Target, a bacterial PIN domain-containing protein: MIAADTSAWVDYSKGVESSCSKHLEAAIFDGSLTMPAPVLFEILSAPGLTKEAEKSILELPRLEITTGFWDRAGRLRRAILKIGLKARSMDCLIAQNCIDHGIGLIASDRDFRHYLKFGLKIV

Starting binder, a nanobody (VHH), numbered sequentially along its chain: DVQLVESGGGVVQPGGSLRLSCVASGYTASISSVGWYRQAPGKEREKVAHINRSGETSYADSAKGRFTISRDESKNTVYLQMNSLRPEDTAAYYCRALDRLLLRHYWGQGTLVTVSS

The predicted pose of the binder on its target:
């Protein structure tokens, strides 16, 4: 199973053929895609999301939020900020959700590299 | 909806070749990725080859160098050229397609390939 960052979904939805959007399409085709809860939040927030697309998105397997997730995510973000690196709240929630499940993340945003030493796998 | 029909299966000798066809009909405008799968008796269905929307291909290790997936968009057809066939290639071969907008998969009904002397 593999997850994808919101930017991969944005590229996919626009028909943009980036490395991440192609990887995302392959994961959808293989039935190996899972949905992080923070990514689902961002996708469902899109004003242009059609009912048909929403139905399909809601049917994807999800990365459940586990006990202690919020504490771990907060501490993760603090650890990155203490060493002077950028750590947006949403990226941290996505990263922690993937770390908790041992799931690799399709992402092009280089800020996700800050999470590698904390167990994030970028694929 | 989309219907997929495979053809081109049959009986061949080891070392022989076959070309499988998968013809898509119906509302095919959003069909993007297409793959070939096979299922030998008593085994799980396995992906053999895949072609994405941009035409990039990938293959299972067992198929690399022997099988080639290709697409003719004008005919809504995807091919699997199978060369240097071996008895272990004996299986039912299935076409699978993804509708990228609906996130929906479609299967064909399959075509039999038997490799025996």
């Amino acid at each position: 199973m593999i997850a994808a960052d919101t930017s991969a979904w944005v590229d996919y939805s626009k028909g943009v053929e980036s490395s991440c959007s192609k990887h995302l399409e392959a994961a959808i085709f293989d039935g190996s895609l899972t949905m992080p809860a923070p990514v689902l939040f961002e996708i469902l927030s899109a004003p242009g999301l059609t009912k048909e697309a929403e139905k399909s998105i809601l049917e994807l397997p999800r990365l459940e939020i586990t006990t202690g997730f919020w504490d771990r995510a907060g501490r993760l973000r603090r650890a990155i900020l203490k060493i002077g690196l950028k750590a947006r709240s949403m990226d941290c929630l996505i990263a922690q959700n993937c770390i908790d499940h041992g799931i690799g993340l399709i992402a092009s945003d280089r800020d996700f590299r800050h999470y590698l030493k904390f167990g994030l796998k970028i694929v | 909806d989309v219907q997929l029909v495979e053809s081109g299966g049959g009986v061949v000798q080891p070392g022989g070749s076959l070309r499988l066809s998968c013809v898509a009909s119906g509302y095919t405008a959003s069909i993007s990725s297409v793959g070939w799968y096979r299922q030998a008796p008593g085994k799980e269905r396995e992906k053999v080859a895949h072609i994405n929307r941009s035409g990039e291909t990938s293959y299972a290790d067992s198929a690399k160098g022997r099988f080639t997936i290709s697409r003719d968009e004008s005919k809504n057809t995807v091919y699997l050229q199978m060369n240097s066939l071996r008895p272990e290639d004996t299986a039912a071969y299935y076409c699978r397609a993804l509708d990228r907008l609906l996130l929906r998969h479609y299967w064909g009904q399959g075509t039999l390939v038997t490799v025996s002397s």

The site is mostly helical, comprising target residues Trp9, Tyr12, Lys22, Glu25, Ala26, Ile28, Phe29, Asp30, Glu52, Ala53, Ser56 and Ile57, with Gly15 and Glu17 in a loop. The nanobody meets it with all three CDR loops and part of its framework. Every structure and binding effect described here is computed, and none is measured in a laboratory. Each round makes substitutions in the parent, the best binder so far, and is compared with it.

Round 1. Per the model, p.His50Met with p.Leu102Pro probably impairs recognition of the target severely. In the parent, CDR2 His50 rests against target Phe29, while CDR3 Leu102 packs on target Glu52 and hydrogen-bonds through its backbone to target Ser56. The variant has no reliable pose. Methionine removes a ring, and proline restricts the backbone and lacks an amide hydrogen, so either could be responsible.

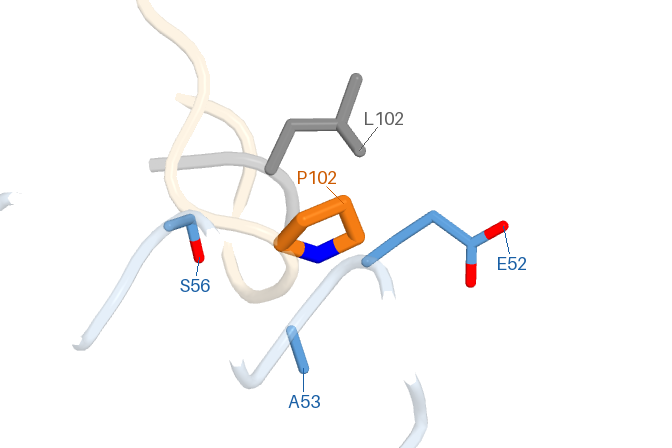
Close-up of p.Leu102Pro near target Glu52, Ala53 and Ser56, with the old side chain gray, the new one orange and target residues blue. Only one of the repeated predictions is pictured each time, with dashes for its possible hydrogen bonds; a bond that most other predictions lack is treated as absent in the text.

Round 2. Binding is examined for p.Ala97Asp, and the predicted result is a large loss relative to the parent. Ala97 in CDR3 only grazes target Phe29, and the model cannot place the variant with confidence. So slight a contact explains little, though a charge here might disturb the base of the loop.

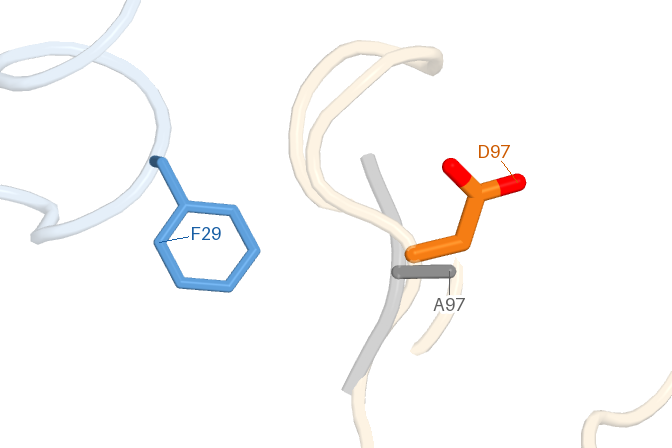
The p.Ala97Asp variant laid onto the parent's pose, with target Phe29.

Round 3. Judged against the parent, the p.Glu56Asp variant's predicted hold on the target is neither firmer nor looser. The shorter acid keeps this CDR2 position's salt bridge to target Lys22, and binder Ser54 gains a hydrogen bond to target Glu17. Either length of acid seems to serve, and the parent keeps Glu56.

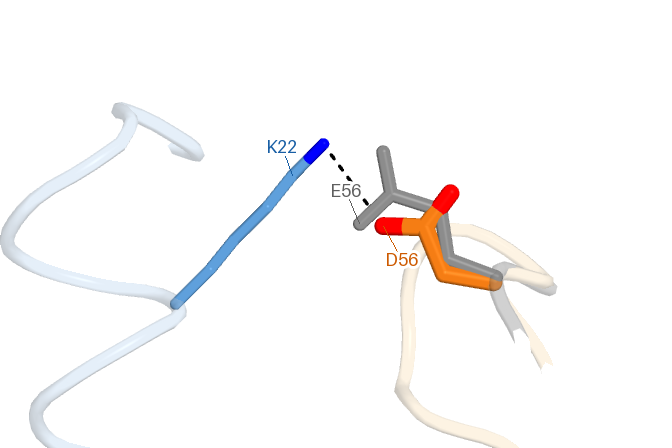
Close-up of p.Glu56Asp with target Lys22.

Round 4. According to the prediction, p.Arg100Trp binds far worse than the parent. Arg100 in CDR3 hydrogen-bonds with target Tyr12, using backbone atoms on both sides, and no convincing complex forms with tryptophan. A rigid indole may be unable to follow the path of the flexible, charged arginine.

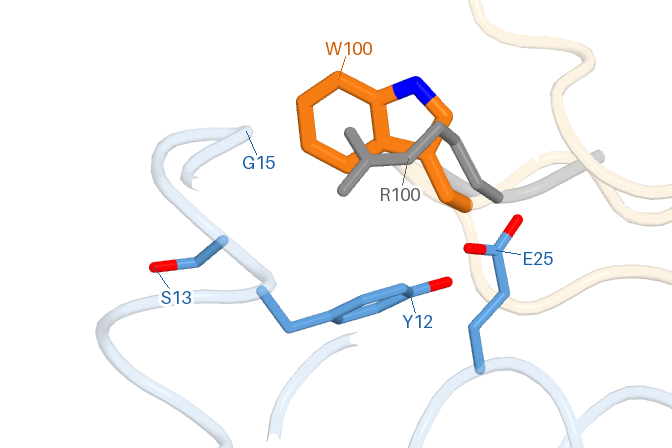
Close-up of p.Arg100Trp with target Tyr12, Ser13, Gly15 and Glu25.

Round 5. The substitution p.Glu56Gln is worth a look, because it sharply impairs predicted binding. Glutamine is about the size of glutamate but cannot form the salt bridge to target Lys22, and the pose becomes uncertain. Since aspartate is tolerated, negative charge appears to matter more than length here.

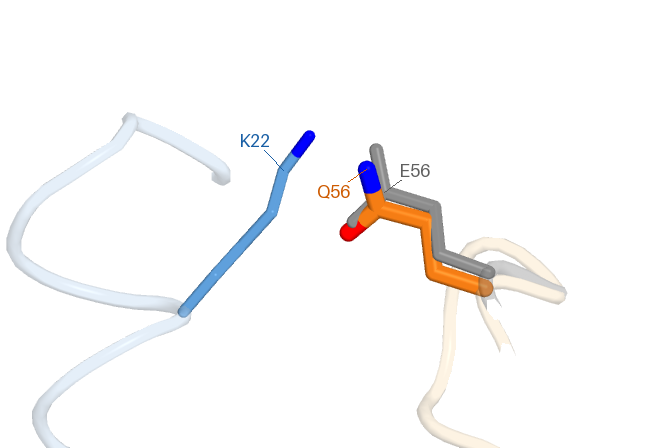
Close-up of p.Glu56Gln with target Lys22.

Round 6. Per the model, p.Ser32Asp probably does serious harm to target recognition. Ser32 in CDR1 hydrogen-bonds to target Glu25, whereas the variant finds no dependable placement. Aspartate would bring extra bulk and a like charge up against that glutamate.

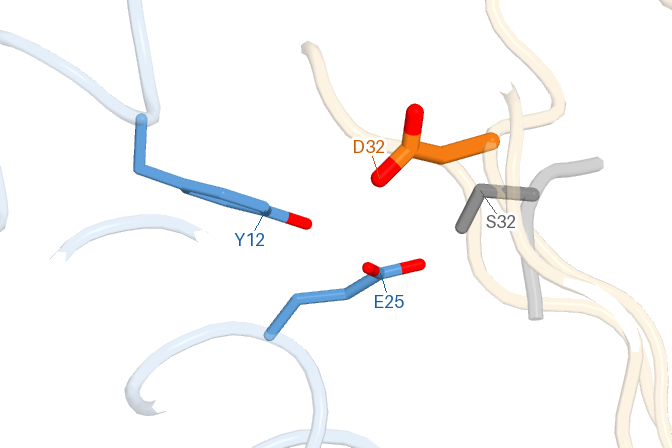
Close-up of p.Ser32Asp with target Tyr12 and Glu25.

Round 7. For p.Ser32Tyr with p.Leu103Phe, the computed result is a large loss of binding relative to the parent. Aromatic rings replace both the serine that bonds to target Glu25 and the CDR3 leucine lying against target Tyr12, Ile28 and Ser56. No trustworthy pose emerges. Crowding is plausible at either position, and this round cannot separate them.

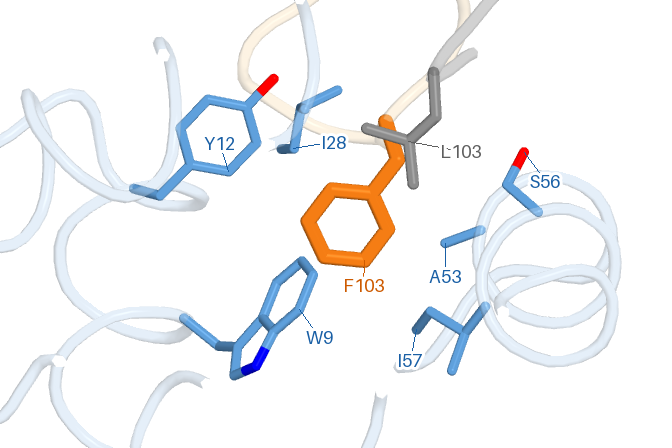
Close-up of p.Leu103Phe with target Trp9, Tyr12, Ile28, Ser56 and Ile57.

Round 8. Judged against the parent, the p.Ser32Gly variant's modelled hold on the target is firmer. Glycine gives up the hydrogen bond and hardly reaches target Glu25, but binder Ser33, Leu98 and Arg100 now all pack against that glutamate. Removing the side chain seems to let its neighbours settle closer, which also fits the poor showing of larger residues here. This variant becomes the parent.

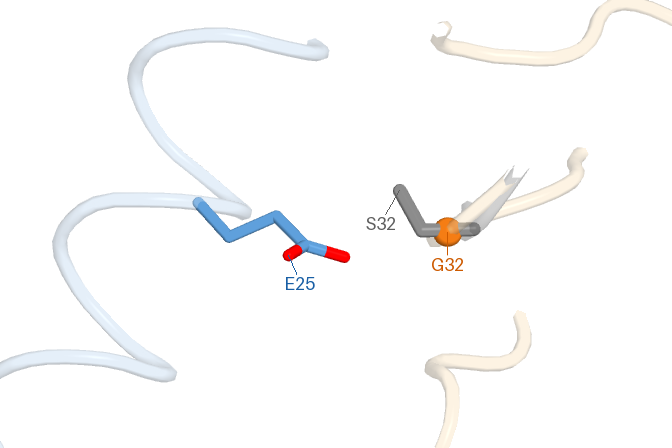
Close-up of p.Ser32Gly with target Glu25.

Round 9. According to the prediction, p.Leu103Tyr binds much worse than the parent. Leu103 now sits against target Tyr12, Ser56 and Ile57, and with tyrosine the model settles on no clear complex. This largely nonpolar patch may lack room for a ring or a partner for its hydroxyl.

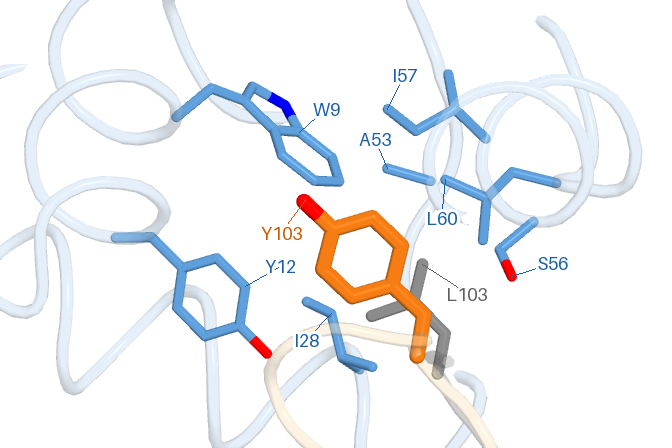
Close-up of p.Leu103Tyr with target Trp9, Tyr12, Ile28, Ser56, Ile57 and Leu60.

Round 10. The pair p.Leu98Val and p.Arg100Ala is worth a look, because it greatly weakens predicted binding. In CDR3, Leu98 covers target Glu25, Ile28 and Phe29, while Arg100 packs and hydrogen-bonds at target Tyr12 and forms a salt bridge with target Glu25. Shortening both side chains leaves no reliable pose. Lost reach and lost charge are likely causes, but their shares are unknown.

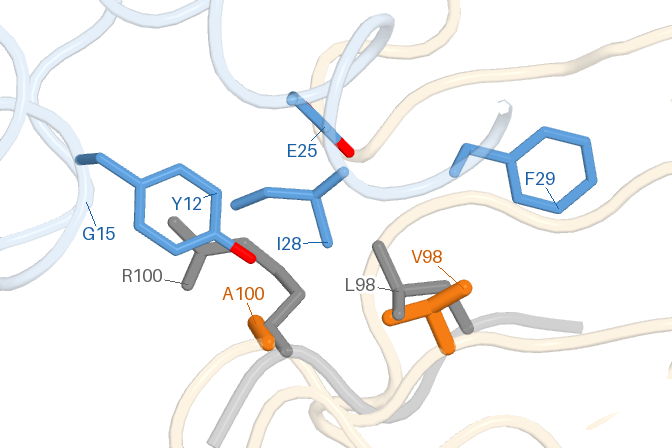
Close-up of p.Leu98Val and p.Arg100Ala with target Tyr12, Glu25, Ile28 and Phe29.

Round 11. Per the model, p.Gly35Ile probably impairs recognition severely. Gly35 in CDR1 just brushes target Phe29, and the isoleucine variant cannot be placed confidently. The gap left by glycine may be space that the target's ring needs.

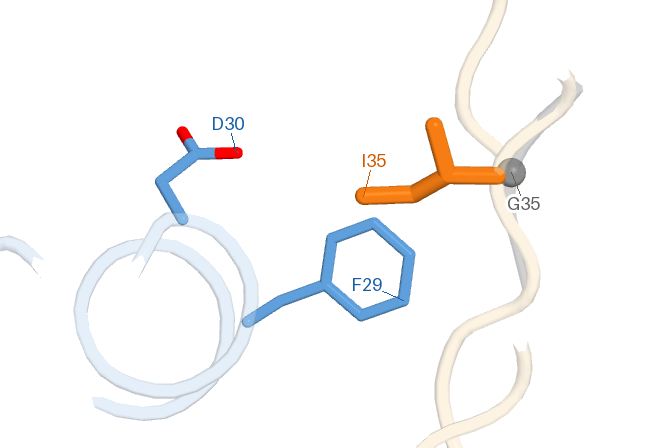
The p.Gly35Ile variant laid onto the parent's pose, with target Phe29 and Asp30.

Round 12. Binding is examined for p.Arg96Trp, and the prediction is a large loss relative to the parent. Arg96 in CDR3 both lies against target Phe29 and hydrogen-bonds to its backbone. Tryptophan yields no credible pose, perhaps because its broad ring cannot combine those jobs as a slender arginine does.

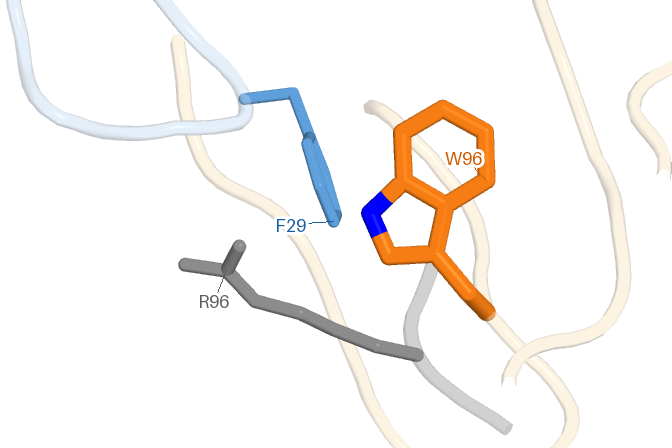
Close-up of p.Arg96Trp with target Phe29.

Round 13. Judged against the parent, the p.Gly35Arg variant's predicted hold is looser. Arginine packs on target Phe29 and forms a salt bridge with target Asp30, and binder Asn52, Arg53 and Ser54 gain contacts with target Glu17. However, binder Ser33 loses its packing and backbone hydrogen bond to target Glu25, and framework Tyr37 leaves target Phe29. A flexible side chain seems easier to accommodate than branched isoleucine, yet still appears to displace useful contacts.

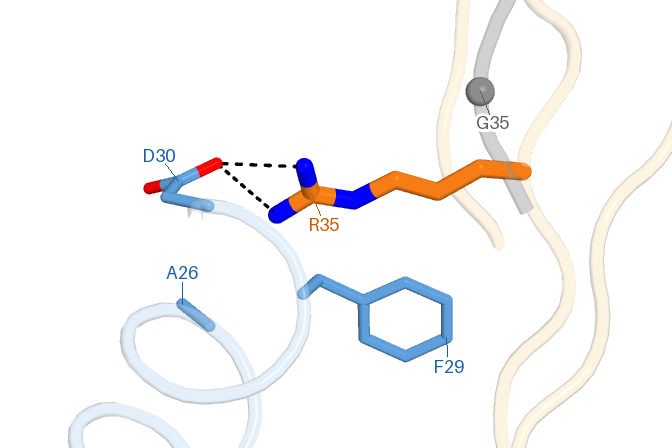
Close-up of p.Gly35Arg with target Ala26, Phe29 and Asp30.

Round 14. According to the prediction, p.His105Phe binds better than the parent. The CDR3 histidine packs only on target Phe29, while phenylalanine also reaches target Ile28. A wholly nonpolar ring plausibly suits these hydrophobic neighbours, enough to outweigh the lost hydrogen bond from binder Arg53 to the backbone of target Gly15. The substitution is carried forward.

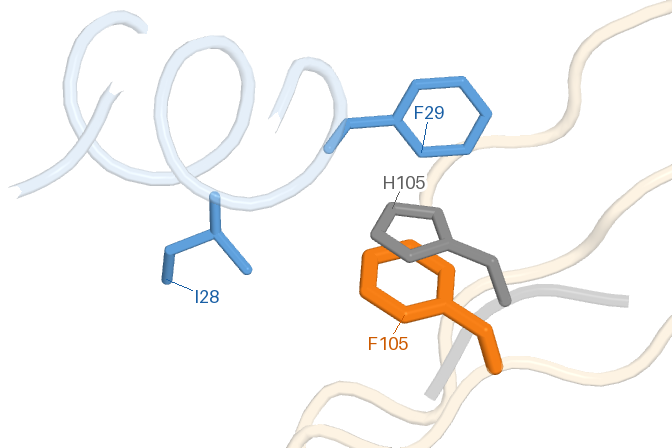
Close-up of p.His105Phe with target Ile28 and Phe29.

Round 15. The pair p.Ser33Ile and p.Leu102Asp is worth a look, because it improves predicted binding. In CDR1, Ile33 gives up serine's side-chain hydrogen bond to target Glu25, keeps the backbone one, and extends its packing from target Glu25 and Phe29 to Ala26. Asp102 retains leucine's contacts with target Glu52 and Ser56. Elsewhere, binder Leu98 leaves target Glu25, and the backbone of binder Arg100 loses its bond to target Tyr12. Broader nonpolar packing by Ile33 could explain the gain, but neither substitution is tested alone. Both enter the parent.

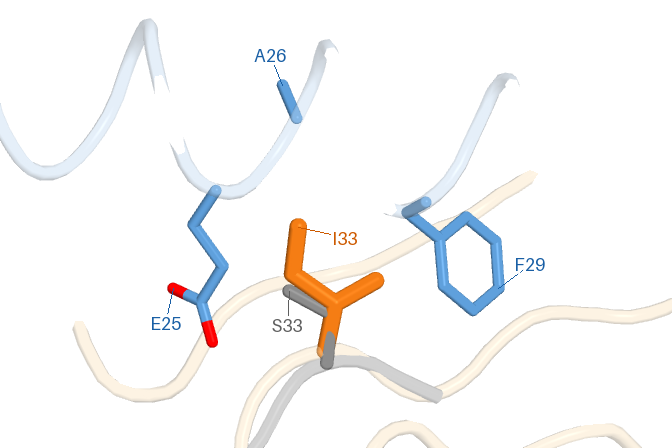
Close-up of p.Ser33Ile with target Glu25, Ala26 and Phe29.

Round 16. Per the model, p.Gly32Lys with p.Ile33Phe probably damages recognition badly. Gly32 only skims target Glu25, and Ile33 fits against target Glu25, Ala26 and Phe29. With both enlarged, the pose is unresolved. Lysine could in principle pair with the glutamate, but added bulk at either position may keep CDR1 off the helix.

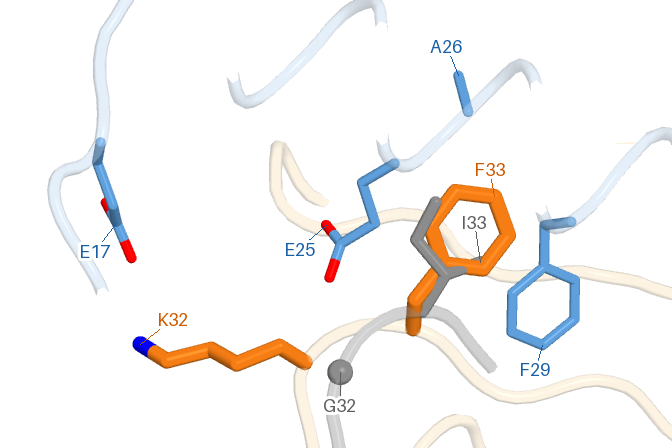
Close-up of p.Gly32Lys and p.Ile33Phe with target Glu17, Glu25, Ala26 and Phe29.

Round 17. Binding is examined for p.Ser58Thr, and the computed result is approximate parity with the parent. Neither residue at this CDR2 position makes lasting contact with the target, so the extra methyl group presumably has little to affect. The parent keeps Ser58.

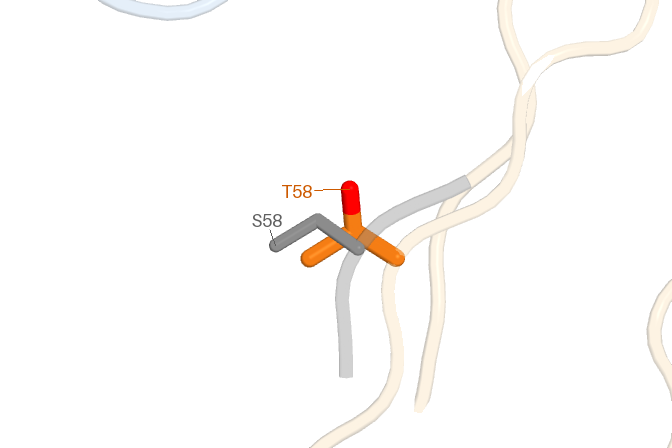
Close-up of p.Ser58Thr, with no target residue near enough to be drawn.

Round 18. Judged against the parent, the p.Leu103Ala variant's modelled hold is looser. Leu103 here packs against target Trp9, Tyr12, Ser56 and Ile57, whereas alanine only just reaches Ser56. Binder Arg100 also loses its hydrogen bond to the backbone of target Tyr12. With tyrosine apparently too large or polar and alanine too small, leucine looks well matched to this patch.

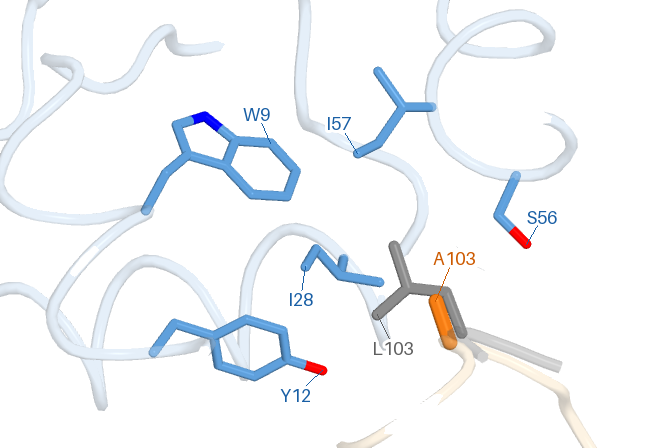
Close-up of p.Leu103Ala with target Trp9, Tyr12, Ile28, Ser56 and Ile57.

Round 19. According to the prediction, p.Asp102Ile with p.Leu103Lys binds far worse than the parent. Ile102 loses the backbone hydrogen bond to target Ser56 and scarcely meets target Glu52. Lys103 keeps only target Tyr12 among leucine's partners, and binder Leu98 comes away from target Ile28. A charge on the nonpolar patch could be lifting CDR3, although the branched isoleucine may also contribute.

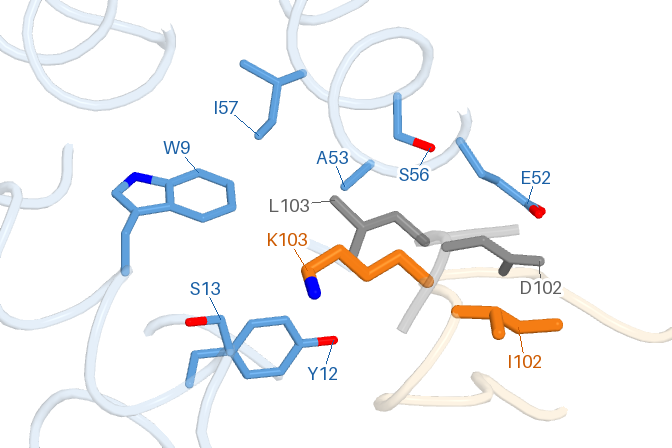
Close-up of p.Asp102Ile and p.Leu103Lys with target Trp9, Tyr12, Glu52, Ser56 and Ile57.

The best design overall is the parent from round 15, carrying p.Ser32Gly, p.Ser33Ile, p.Leu102Asp and p.His105Phe. It is predicted to bind far better than the starting nanobody, with a confidently modelled interface.

Final binder: DVQLVESGGGVVQPGGSLRLSCVASGYTASIGIVGWYRQAPGKEREKVAHINRSGETSYADSAKGRFTISRDESKNTVYLQMNSLRPEDTAAYYCRALDRLDLRFYWGQGTLVTVSS

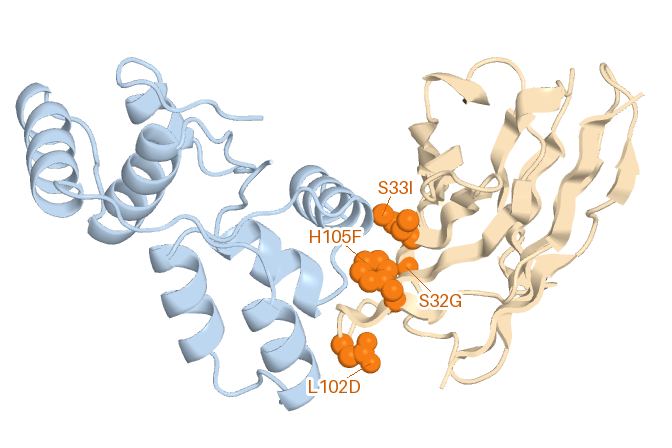
The whole final complex, with the target pale blue, the binder pale orange and the side chains that differ from the start as orange spheres.

The predictions favor a binder that surrounds target Phe29, here with Ile33, Tyr37, His50, Arg96 and Phe105, while Leu98 and Phe105 cover target Ile28. They favor a nonpolar ring at binder position 105 and a medium-sized aliphatic side chain at 103, against target Trp9, Tyr12, Ser56 and Ile57. Glycine is preferred at binder positions 32 and 35, apparently because it lets the target helix approach closely. Ile33 and Asp102 are supported only as a pair, with backbone hydrogen bonds to target Glu25 and Ser56 respectively.

Among polar contacts, the predictions favor an acid at binder position 56 facing target Lys22, and arginines at 96 and 100 reaching the backbone of target Phe29 and Tyr12. Framework Lys47 also pairs with target Asp30, though this is untested. In the binder, the model disfavors neutralizing position 56, putting tryptophan at 96 or 100, placing an acid at 32 or 97, and using tyrosine or alanine at 103. It also disfavors filling position 35, even when doing so adds a salt bridge.